An antibody Fv against FabZ, variant by variant

The starting design was an antibody Fv that sat mainly against the strands and adjoining loops of a bacterial target, the 3-hydroxyacyl-[acyl-carrier-protein] dehydratase FabZ.

The target sequence was: MANSLNSIEICEIMDLLPHRYPFLLVDRVTDYEVEKSISAYKNITINEPCFTGHFPGQPIFPGVLILEALAQAAGVLGFKSMGASDKLYLFAGVDKARFKRPVVPGDRLQLDVEIIKERRGIWKFSGIASVDGDEVCVAEFMCAMRDM

The starting design was: VH: QVQLVESGGGVVRPGRSLRLSCAASGFTFSDYKMNWVRQAPGKGLEWVAYINYESNNKYYRDSVKGRFTISRDDSKNTLYLQMNSLRTEDTAVYYCARETLVPVNPTWFTQVMGVWGLGTTVTVSS VL: DIVMTQSPLSLSVTPGEPASISCRSSQSLQSPLRLLRLDWYLQKPGHSPQLLIYLASVRFSGVPDRFSGSGSGTEYTLKISRVEAEDVGVYYCMQNLQNVKTFGQGTKLEIK

Predicted starting complex, target first:
């Protein structure tokens, strides 16, 4: 048997992440491996509230929201990898971000994240966002874990 | 120098239990993920179990689930494998292996089984 | 579980000649960010296993440059450019894509 997929549907995502409309940017996790990686996606629709201002007459999904979506996928991986946790997951830094092409309504934004360092309290990730197999954003980013 | 030394092996009858120990030295044990890997006589390597830093993630090969328990005592720098309901097919040399942080590139690191113990022999026979 | 299949299972090589060992996986070992999570180990006679290659192609510290790895997807190869007497032993591939790790059957390398 091929390896089983560890999918997570939206209701469980909402239990794991505190984000809500319009800042919850992960629709489904399609697979993850604890302490290693996560694959997820967000469907980008004309109904996204950011399109009223970004840009009038030319809807382009903001690059900073692509980074936020990657960070939310990383947050799910971090929570799953730490087990039971009462910590907050906070964005601490972004390195080497590149935006390679626009993301528009109708695109399925694929989010792939791997842990690149997770020893001695350090949580660093590498992330790739893609549409139809083409990379649209790459970045490295760091998250800080804080007690509530 | 970095060392892993297994102990607790022996000859036991099927259905009995053994507890293996792996004594670690030369590094900060609590910083490392650990594995058990076994090798039956004349056979290849077979991964058995994994434990992370805080003991909150443990994984086992299917054939040992429910019978074997991996654990660690960071205050004693020791990894354990509790083996219950032993079967003849559990006969093997058992190695402990430490995961080692290695670079993918200057900023990206991954972990591999880079340090291995000497092994301890478990024989399950009637 | 991902099944790892090695060939050949045994190999006799004249010193100084090249050797090649193949490893096939039952599914792709490529991670979401395109890392190839395939490691190679050598177990010399009477010794514990030792890591040679990680991420399909990266030599572990202290491994001579005559060892090289390559591959993609489901097919991987370990090459020794000039076999030496100290290279005798059993070579194993292992997938490190999943937390449940699996080894190939092993390839015994002998000197003619």
């Amino acid at each position: 048997m091929a390896n089983s997929l560890n999918s997570i549907e939206i209701c469980e995502i909402m239990d794991l992440l505190p984000h809500r409309y319009p800042f919850l940017l992960v629709d489904r996790v399609t697979d993850y491996e604890v302490e290693k990686s996560i694959s997820a996606y967000k469907n980008i629709t004309i109904n996204e509230p950011c399109f009223t201002g970004h840009f009038p007459g030319q809807p382009i999904f903001p690059g900073v929201l692509i980074l936020e979506a990657l960070a939310q996928a990383a947050g799910v991986l971090g929570f799953k990898s730490m087990g039971a946790s009462d910590k907050l997951y906070l964005f601490a830094g972004v390195d080497k971000a590149r935006f390679k092409r626009p993301v528009v309504p109708g695109d399925r934004l694929q989010l792939d994240v791997e842990i690149i360092k997770e020893r001695r309290g350090i949580w660093k990730f590498s992330g790739i966002a893609s549409v139809d197999g083409d990379e649209v954003c790459v970045a490295e980013f760091m998250c800080a874990m804080r007690d509530m | 120098q970095v060392q892993l030394v297994e102990s607790g092996g022996g000859v036991v009858r099927p259905g009995r239990s053994l507890r293996l120990s792996c004594a670690a030295s030369g590094f900060t044990f609590s910083d490392y993920k650990m594995n058990w890997v076994r090798q039956a006589p004349g056979k290849g390597l077979e991964w058995v179990a994994y434990i992370n830093y805080e003991s909150n993630n443990k994984y086992y090969r299917d054939s040992v689930k429910g019978r074997f328990t991996i654990s660690r005592d960071d205050s004693k720098n020791t990894l354990y494998l509790q083996m219950n309901s032993l079967r003849t097919e559990d006969t093997a040399v058992y190695y402990c292996a430490r995961e080692t942080l290695v670079p993918v590139n200057p900023t990206w690191f991954t972990q591999v089984m880079g340090v291995w113990g000497l092994g301890t022999t478990v024989t399950v026979s009637s | 579980d991902i099944v790892m299949t090695q060939s050949p299972l045994s190999l006799s090589v004249t010193p100084g000649e090249p050797a090649s060992i193949s490893c096939r996986s039952s599914q792709s070992l490529q991670s979401p960010l395109r890392l190839l999570r395939l490691d190679w180990y050598l177990q010399k006679p009477g010794h514990s296993p030792q890591l040679l290659i990680y991420l399909a192609s990266v030599r572990f510290s202290g491994v001579p440059d005559r060892f090289s790895g390559s591959g993609s997807g489901t097919e991987y190869t370990l090459k020794i450019s000039r076999v030496e007497a100290e290279d005798v032993g059993v070579y194993y591939c292992m997938q490190n894509l999943q937390n449940v790790k699996t080894f190939g059957q092993g390839t015994k390398l002998e000197i003619k």

Numbering runs sequentially along each chain, without any antibody scheme. Every structure and outcome here was computed, so each verdict came from a predicted interface and none from a measurement.

In the starting model, heavy-chain CDR-H1 and CDR-H2 gathered around target Glu35 and Glu118, while CDR-H3 lay along the strand carrying target Ile116. Light-chain CDR-L1 covered the surface around target Asp112 and Glu114, and CDR-L3 reached the stretch from target Glu33 to Lys36. Each variant was made from the best design so far and ranked against it.

Heavy-chain N57F was predicted to be severely damaging. In CDR-H2, Asn57 had rested against target Glu35 and hydrogen-bonded both to it and to the backbone of target Ser81. A phenyl ring can supply neither bond and needs more room. The variant could not be placed reliably on the target, so, as with any such case, the explanation is an inference from the old contacts. Asn57 stayed.

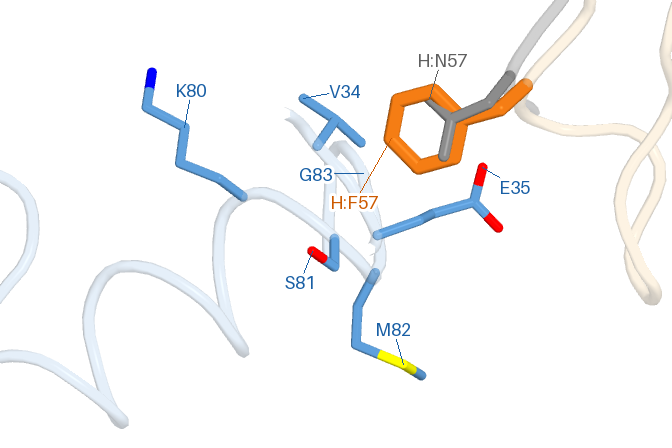
Heavy-chain N57F is shown near target Glu35, Ser81 and Met82, with the old side chain in gray, the new one in orange and the target's residues in blue. Throughout, dashed lines are the polar contacts of just the one model drawn; some don't hold up in repeat predictions, and the text doesn't count them.

Heavy-chain K33N underperformed in silico by a wide margin. This CDR-H1 lysine had formed salt bridges with target Glu35 and Glu118, putting a positive charge between acidic side chains. With asparagine, no dependable complex emerged. Being shorter and neutral, it probably could neither span the acids nor offset their charge, and the lysine was kept.

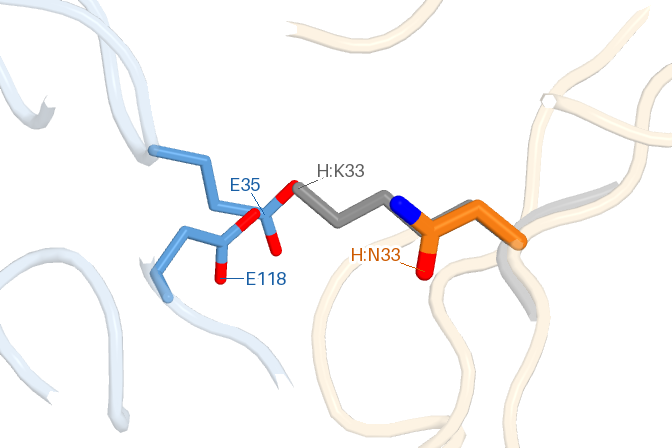
Heavy-chain K33N is shown with target Glu35 and Glu118, the variant laid onto the earlier design's pose.

For heavy-chain N52K, the prediction was strongly damaging. Asn52 in CDR-H2 had hydrogen-bonded to target Glu35, and the variant's position on the target was uncertain. A lysine beside a glutamate may sound attractive, but heavy-chain Lys33 was already paired with this one. Another long cation may have crowded a spot that suited a compact amide. The edit was dropped.

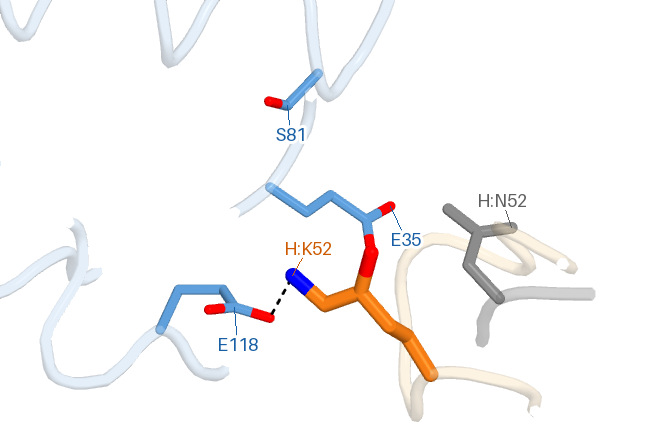
Heavy-chain N52K is shown beside target Glu35, Ser81 and Glu118.

Heavy-chain Y50R also fell far below the starting design in silico. Tyr50, in CDR-H2, had been another hydrogen-bond partner of target Glu35. Arginine can donate hydrogen bonds too, but it replaces a rigid ring with a flexible, charged chain, and the model gave no trustworthy arrangement for it. Geometry around that glutamate seemed to matter more than added positive charge, and Tyr50 remained.

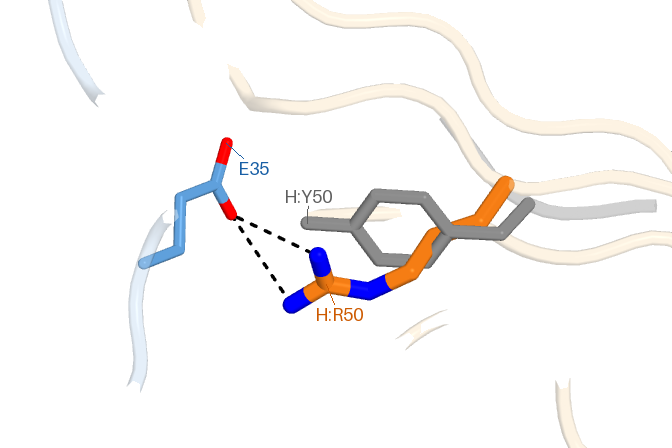
Heavy-chain Y50R is shown with target Glu35.

Light-chain L33D was predicted to be highly damaging. In CDR-L1, Leu33 had nestled against target Asp112, Glu114, Ser126 and Ile128, with its backbone hydrogen-bonded to Glu114. The variant had no well-defined placement. Aspartate likely gave up nonpolar packing while bringing a negative charge up to the target's acids, so the design kept its leucine.

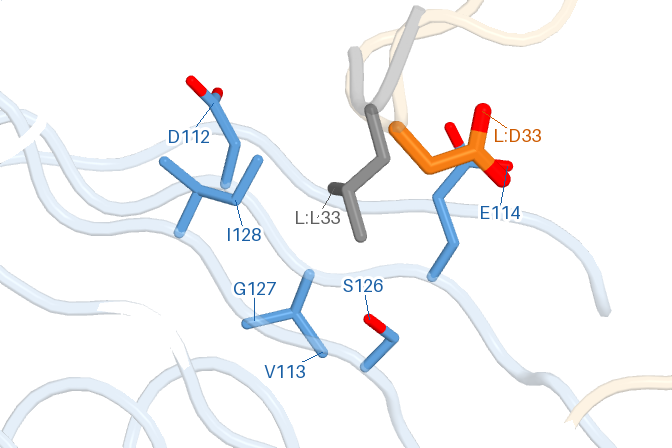
Light-chain L33D is shown among target Asp112, Glu114, Ser126 and Ile128, the variant superimposed on the earlier design's pose.

Next door, light-chain P32N underperformed badly in silico. Pro32 had lain against target Ser37 and Asp112, and without it the docking became unreliable. Proline offers a small nonpolar surface and also restricts the backbone, so asparagine may have cost both that contact and the shape of CDR-L1. It was not carried forward.

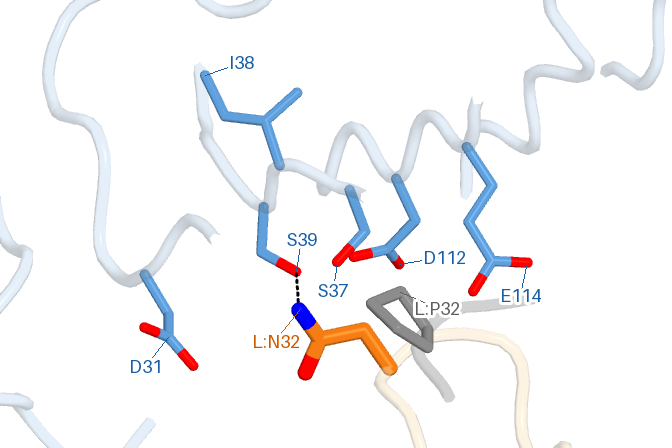
Light-chain P32N is shown near target Ser37, Asp112 and Glu114.

Heavy-chain Q111D came out as severely damaging in the prediction. Gln111 in CDR-H3 had only grazed target Glu118, so lost contacts hardly explain the result, and the variant offered no credible complex to inspect. Repulsion between the new aspartate and that glutamate is one possibility. The glutamine was retained.

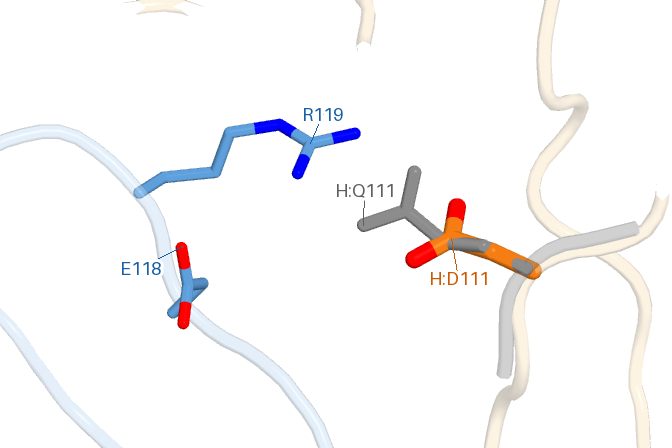
Heavy-chain Q111D is shown with target Glu118 and Arg119.

Heavy-chain N57E greatly underperformed the starting design in silico. Glutamate is polar, but its carboxylate cannot donate the hydrogen bonds that Asn57 had made to target Glu35 and the Ser81 backbone, and it would probably repel Glu35. Again the placement was uncertain. Phenylalanine and glutamate both lack a side-chain donor, which suggests that this position needed one. The starting design was still the best so far.

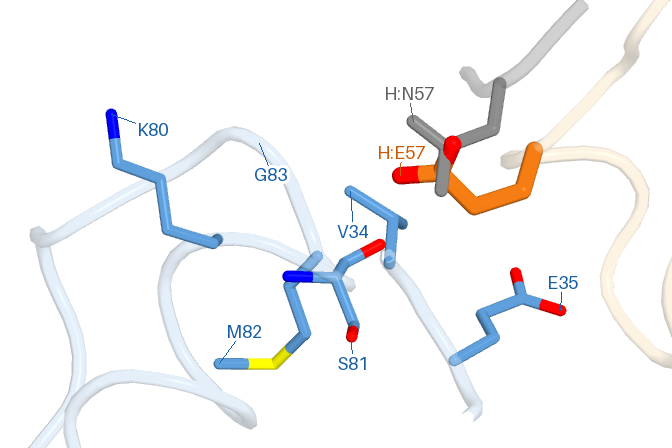
Heavy-chain N57E is shown near target Glu35, Ser81 and Met82.

Heavy-chain F109E was predicted to be strongly advantageous. In CDR-H3, Phe109 had made a backbone-to-backbone hydrogen bond with target Ile116, with no notable contact from its ring. Glu109 kept that bond and also settled against target Lys117. Elsewhere, heavy-chain Asn52 gained packing against target Glu35, while heavy-chain Trp108 lost its contact with target Glu114. With Lys117 and nearby Arg119, this part of the target is basic, and an acid plausibly suited it better than an unengaged aromatic ring. This variant became the best design so far.

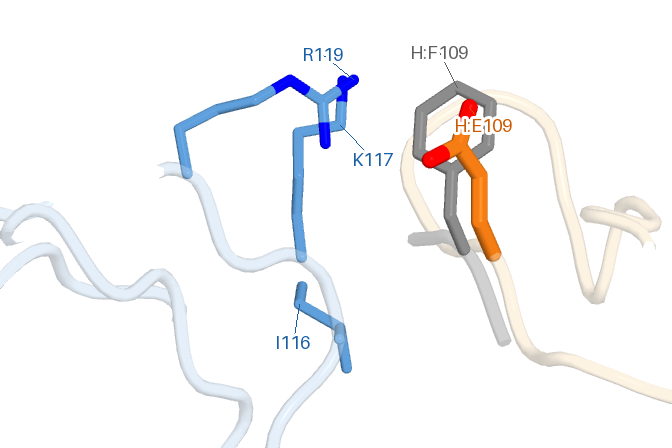
Heavy-chain F109E is shown alongside target Ile116, Lys117 and Arg119.

On that background, light-chain L33F underperformed sharply in silico. Phenylalanine preserved the nonpolar character with which Leu33 had met target Asp112, Glu114, Ser126 and Ile128, yet no convincing complex was predicted. Taken with the aspartate result, this suggested a site sensitive to size and shape, where a branched leucine fitted and a broad, flat ring did not. Leu33 stayed.

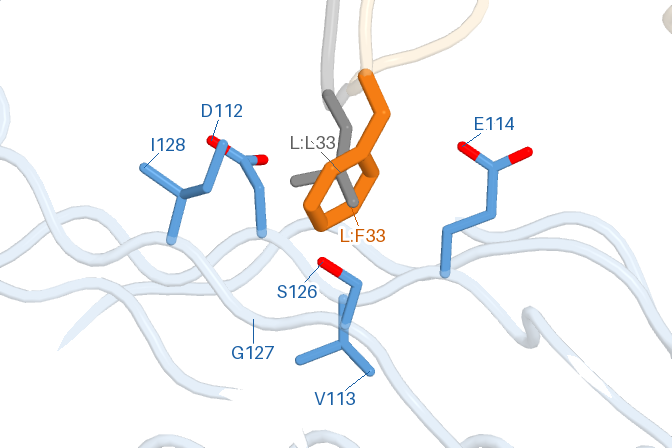
Light-chain L33F is shown among target Asp112, Glu114, Ser126 and Ile128.

Heavy-chain N56I was predicted to be tolerated, ranking about level with the best design so far. Asn56 in CDR-H2 had hydrogen-bonded to the backbone of target Met82, and Ile56 leaned against that methionine instead. Nonpolar contact apparently made up for the lost bond. With no clear gain, the edit was not kept.

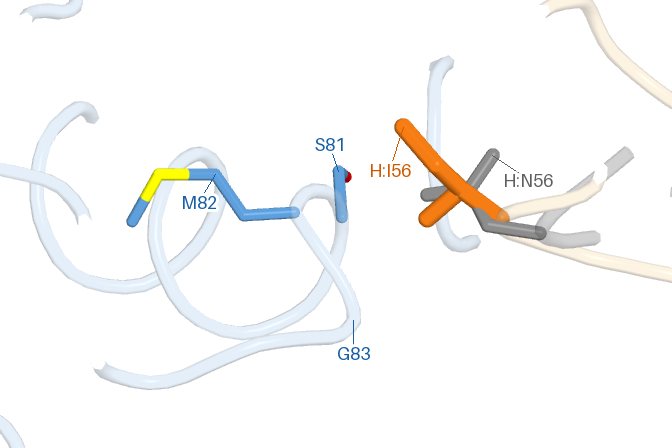
Heavy-chain N56I is shown with target Ser81, Met82 and Gly83.

Light-chain R37K made little difference in silico. Arg37 in CDR-L1 had formed a salt bridge with target Glu114 while sitting near the like charge of target Lys36. Lys37 preserved the bridge without that close approach. However, hydrogen bonds were lost from heavy-chain Asn56 to the target Met82 backbone and from heavy-chain Thr107 to target Glu140. These changes may have balanced out, and the arginine remained.

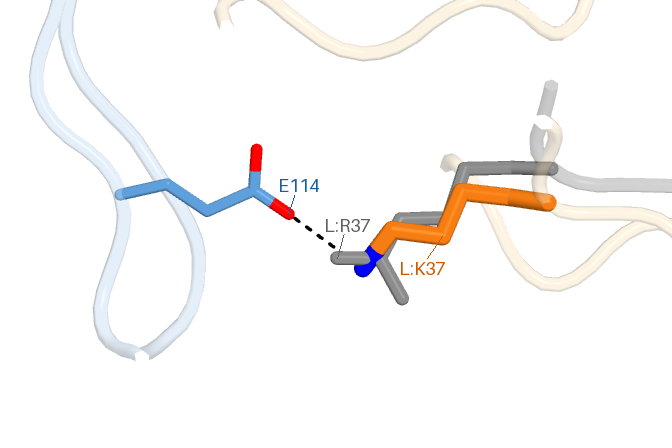
Light-chain R37K is shown with target Glu114.

Light-chain Q98R outperformed the best design so far in silico. Gln98 in CDR-L3 had simply rested against target Glu33. Arg98 maintained that contact and added salt bridges to target Asp31 and Glu33. Meanwhile, heavy-chain Trp108 regained contact with target Glu114 and lost it with target Ser126. The likely benefit was a long, positive side chain reaching an acidic patch whose charge glutamine could not match. The edit was carried forward alongside heavy-chain F109E.

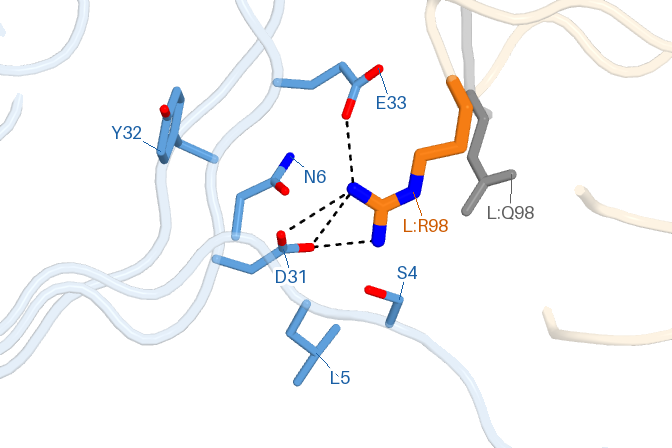
Light-chain Q98R is shown near target Asp31, Tyr32 and Glu33.

Light-chain R34G was predicted to be tolerated, with essentially no change in rank. Arg34 in CDR-L1 had made only glancing contact with target Glu114, and the same was true of Gly34. Since the whole side chain could go, its charge probably contributed little despite the nearby acid. The edit was not adopted.

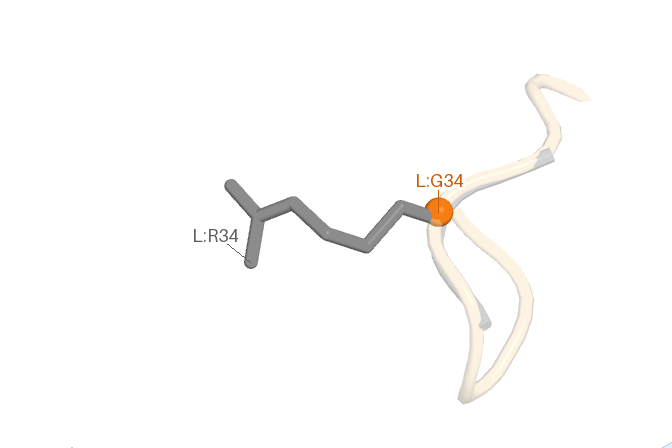
Light-chain R34G is shown with no target residue close enough to be drawn.

The best design overall was heavy-chain F109E + light-chain Q98R. It far outperformed the starting design in silico, and its interface was predicted with confidence. In that model, heavy-chain Glu109 also formed a salt bridge with target Arg119, supporting the idea that its charge suited the site.

Its sequence was: VH: QVQLVESGGGVVRPGRSLRLSCAASGFTFSDYKMNWVRQAPGKGLEWVAYINYESNNKYYRDSVKGRFTISRDDSKNTLYLQMNSLRTEDTAVYYCARETLVPVNPTWETQVMGVWGLGTTVTVSS VL: DIVMTQSPLSLSVTPGEPASISCRSSQSLQSPLRLLRLDWYLQKPGHSPQLLIYLASVRFSGVPDRFSGSGSGTEYTLKISRVEAEDVGVYYCMQNLRNVKTFGQGTKLEIK

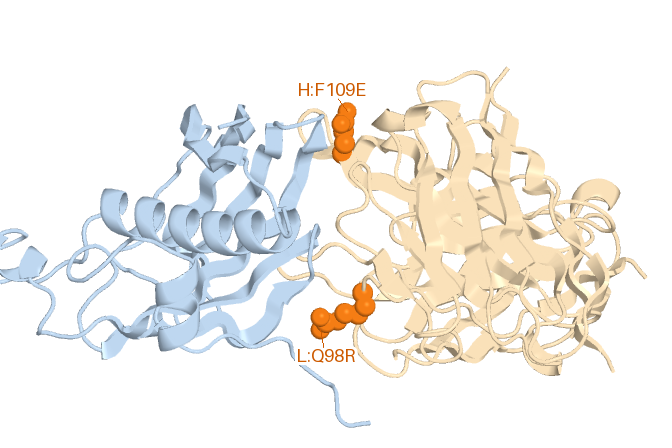
The whole final complex is shown with the target in pale blue, the binder in pale orange and the side chains changed by heavy-chain F109E + light-chain Q98R as orange spheres.

So what did this target want from a binder? Around target Glu35, the predictions favored a precise polar cluster: heavy-chain Lys33, bridging also to target Glu118, and the neutral hydrogen-bond donors at heavy-chain Tyr50, Asn52 and Asn57. Over the strands near target Asp112 and Glu114, they favored the compact nonpolar shapes of light-chain Pro32 and Leu33. They also rewarded locally matched charge, with an acid at heavy-chain 109 facing target Lys117 and Arg119, and an arginine at light-chain 98 facing target Asp31 and Glu33.

There was room for isoleucine at heavy-chain 56, lysine at light-chain 37 and glycine at light-chain 34. The predictions argued against placing acids beside the target's acids, as at heavy-chain 57 and 111 or light-chain 33, and against aromatic bulk at heavy-chain 57 or light-chain 33. They also disfavored swapping the neutral donors around target Glu35 for long cations: an opposite charge appeared to help only where it could be added without disturbing the contacts already there.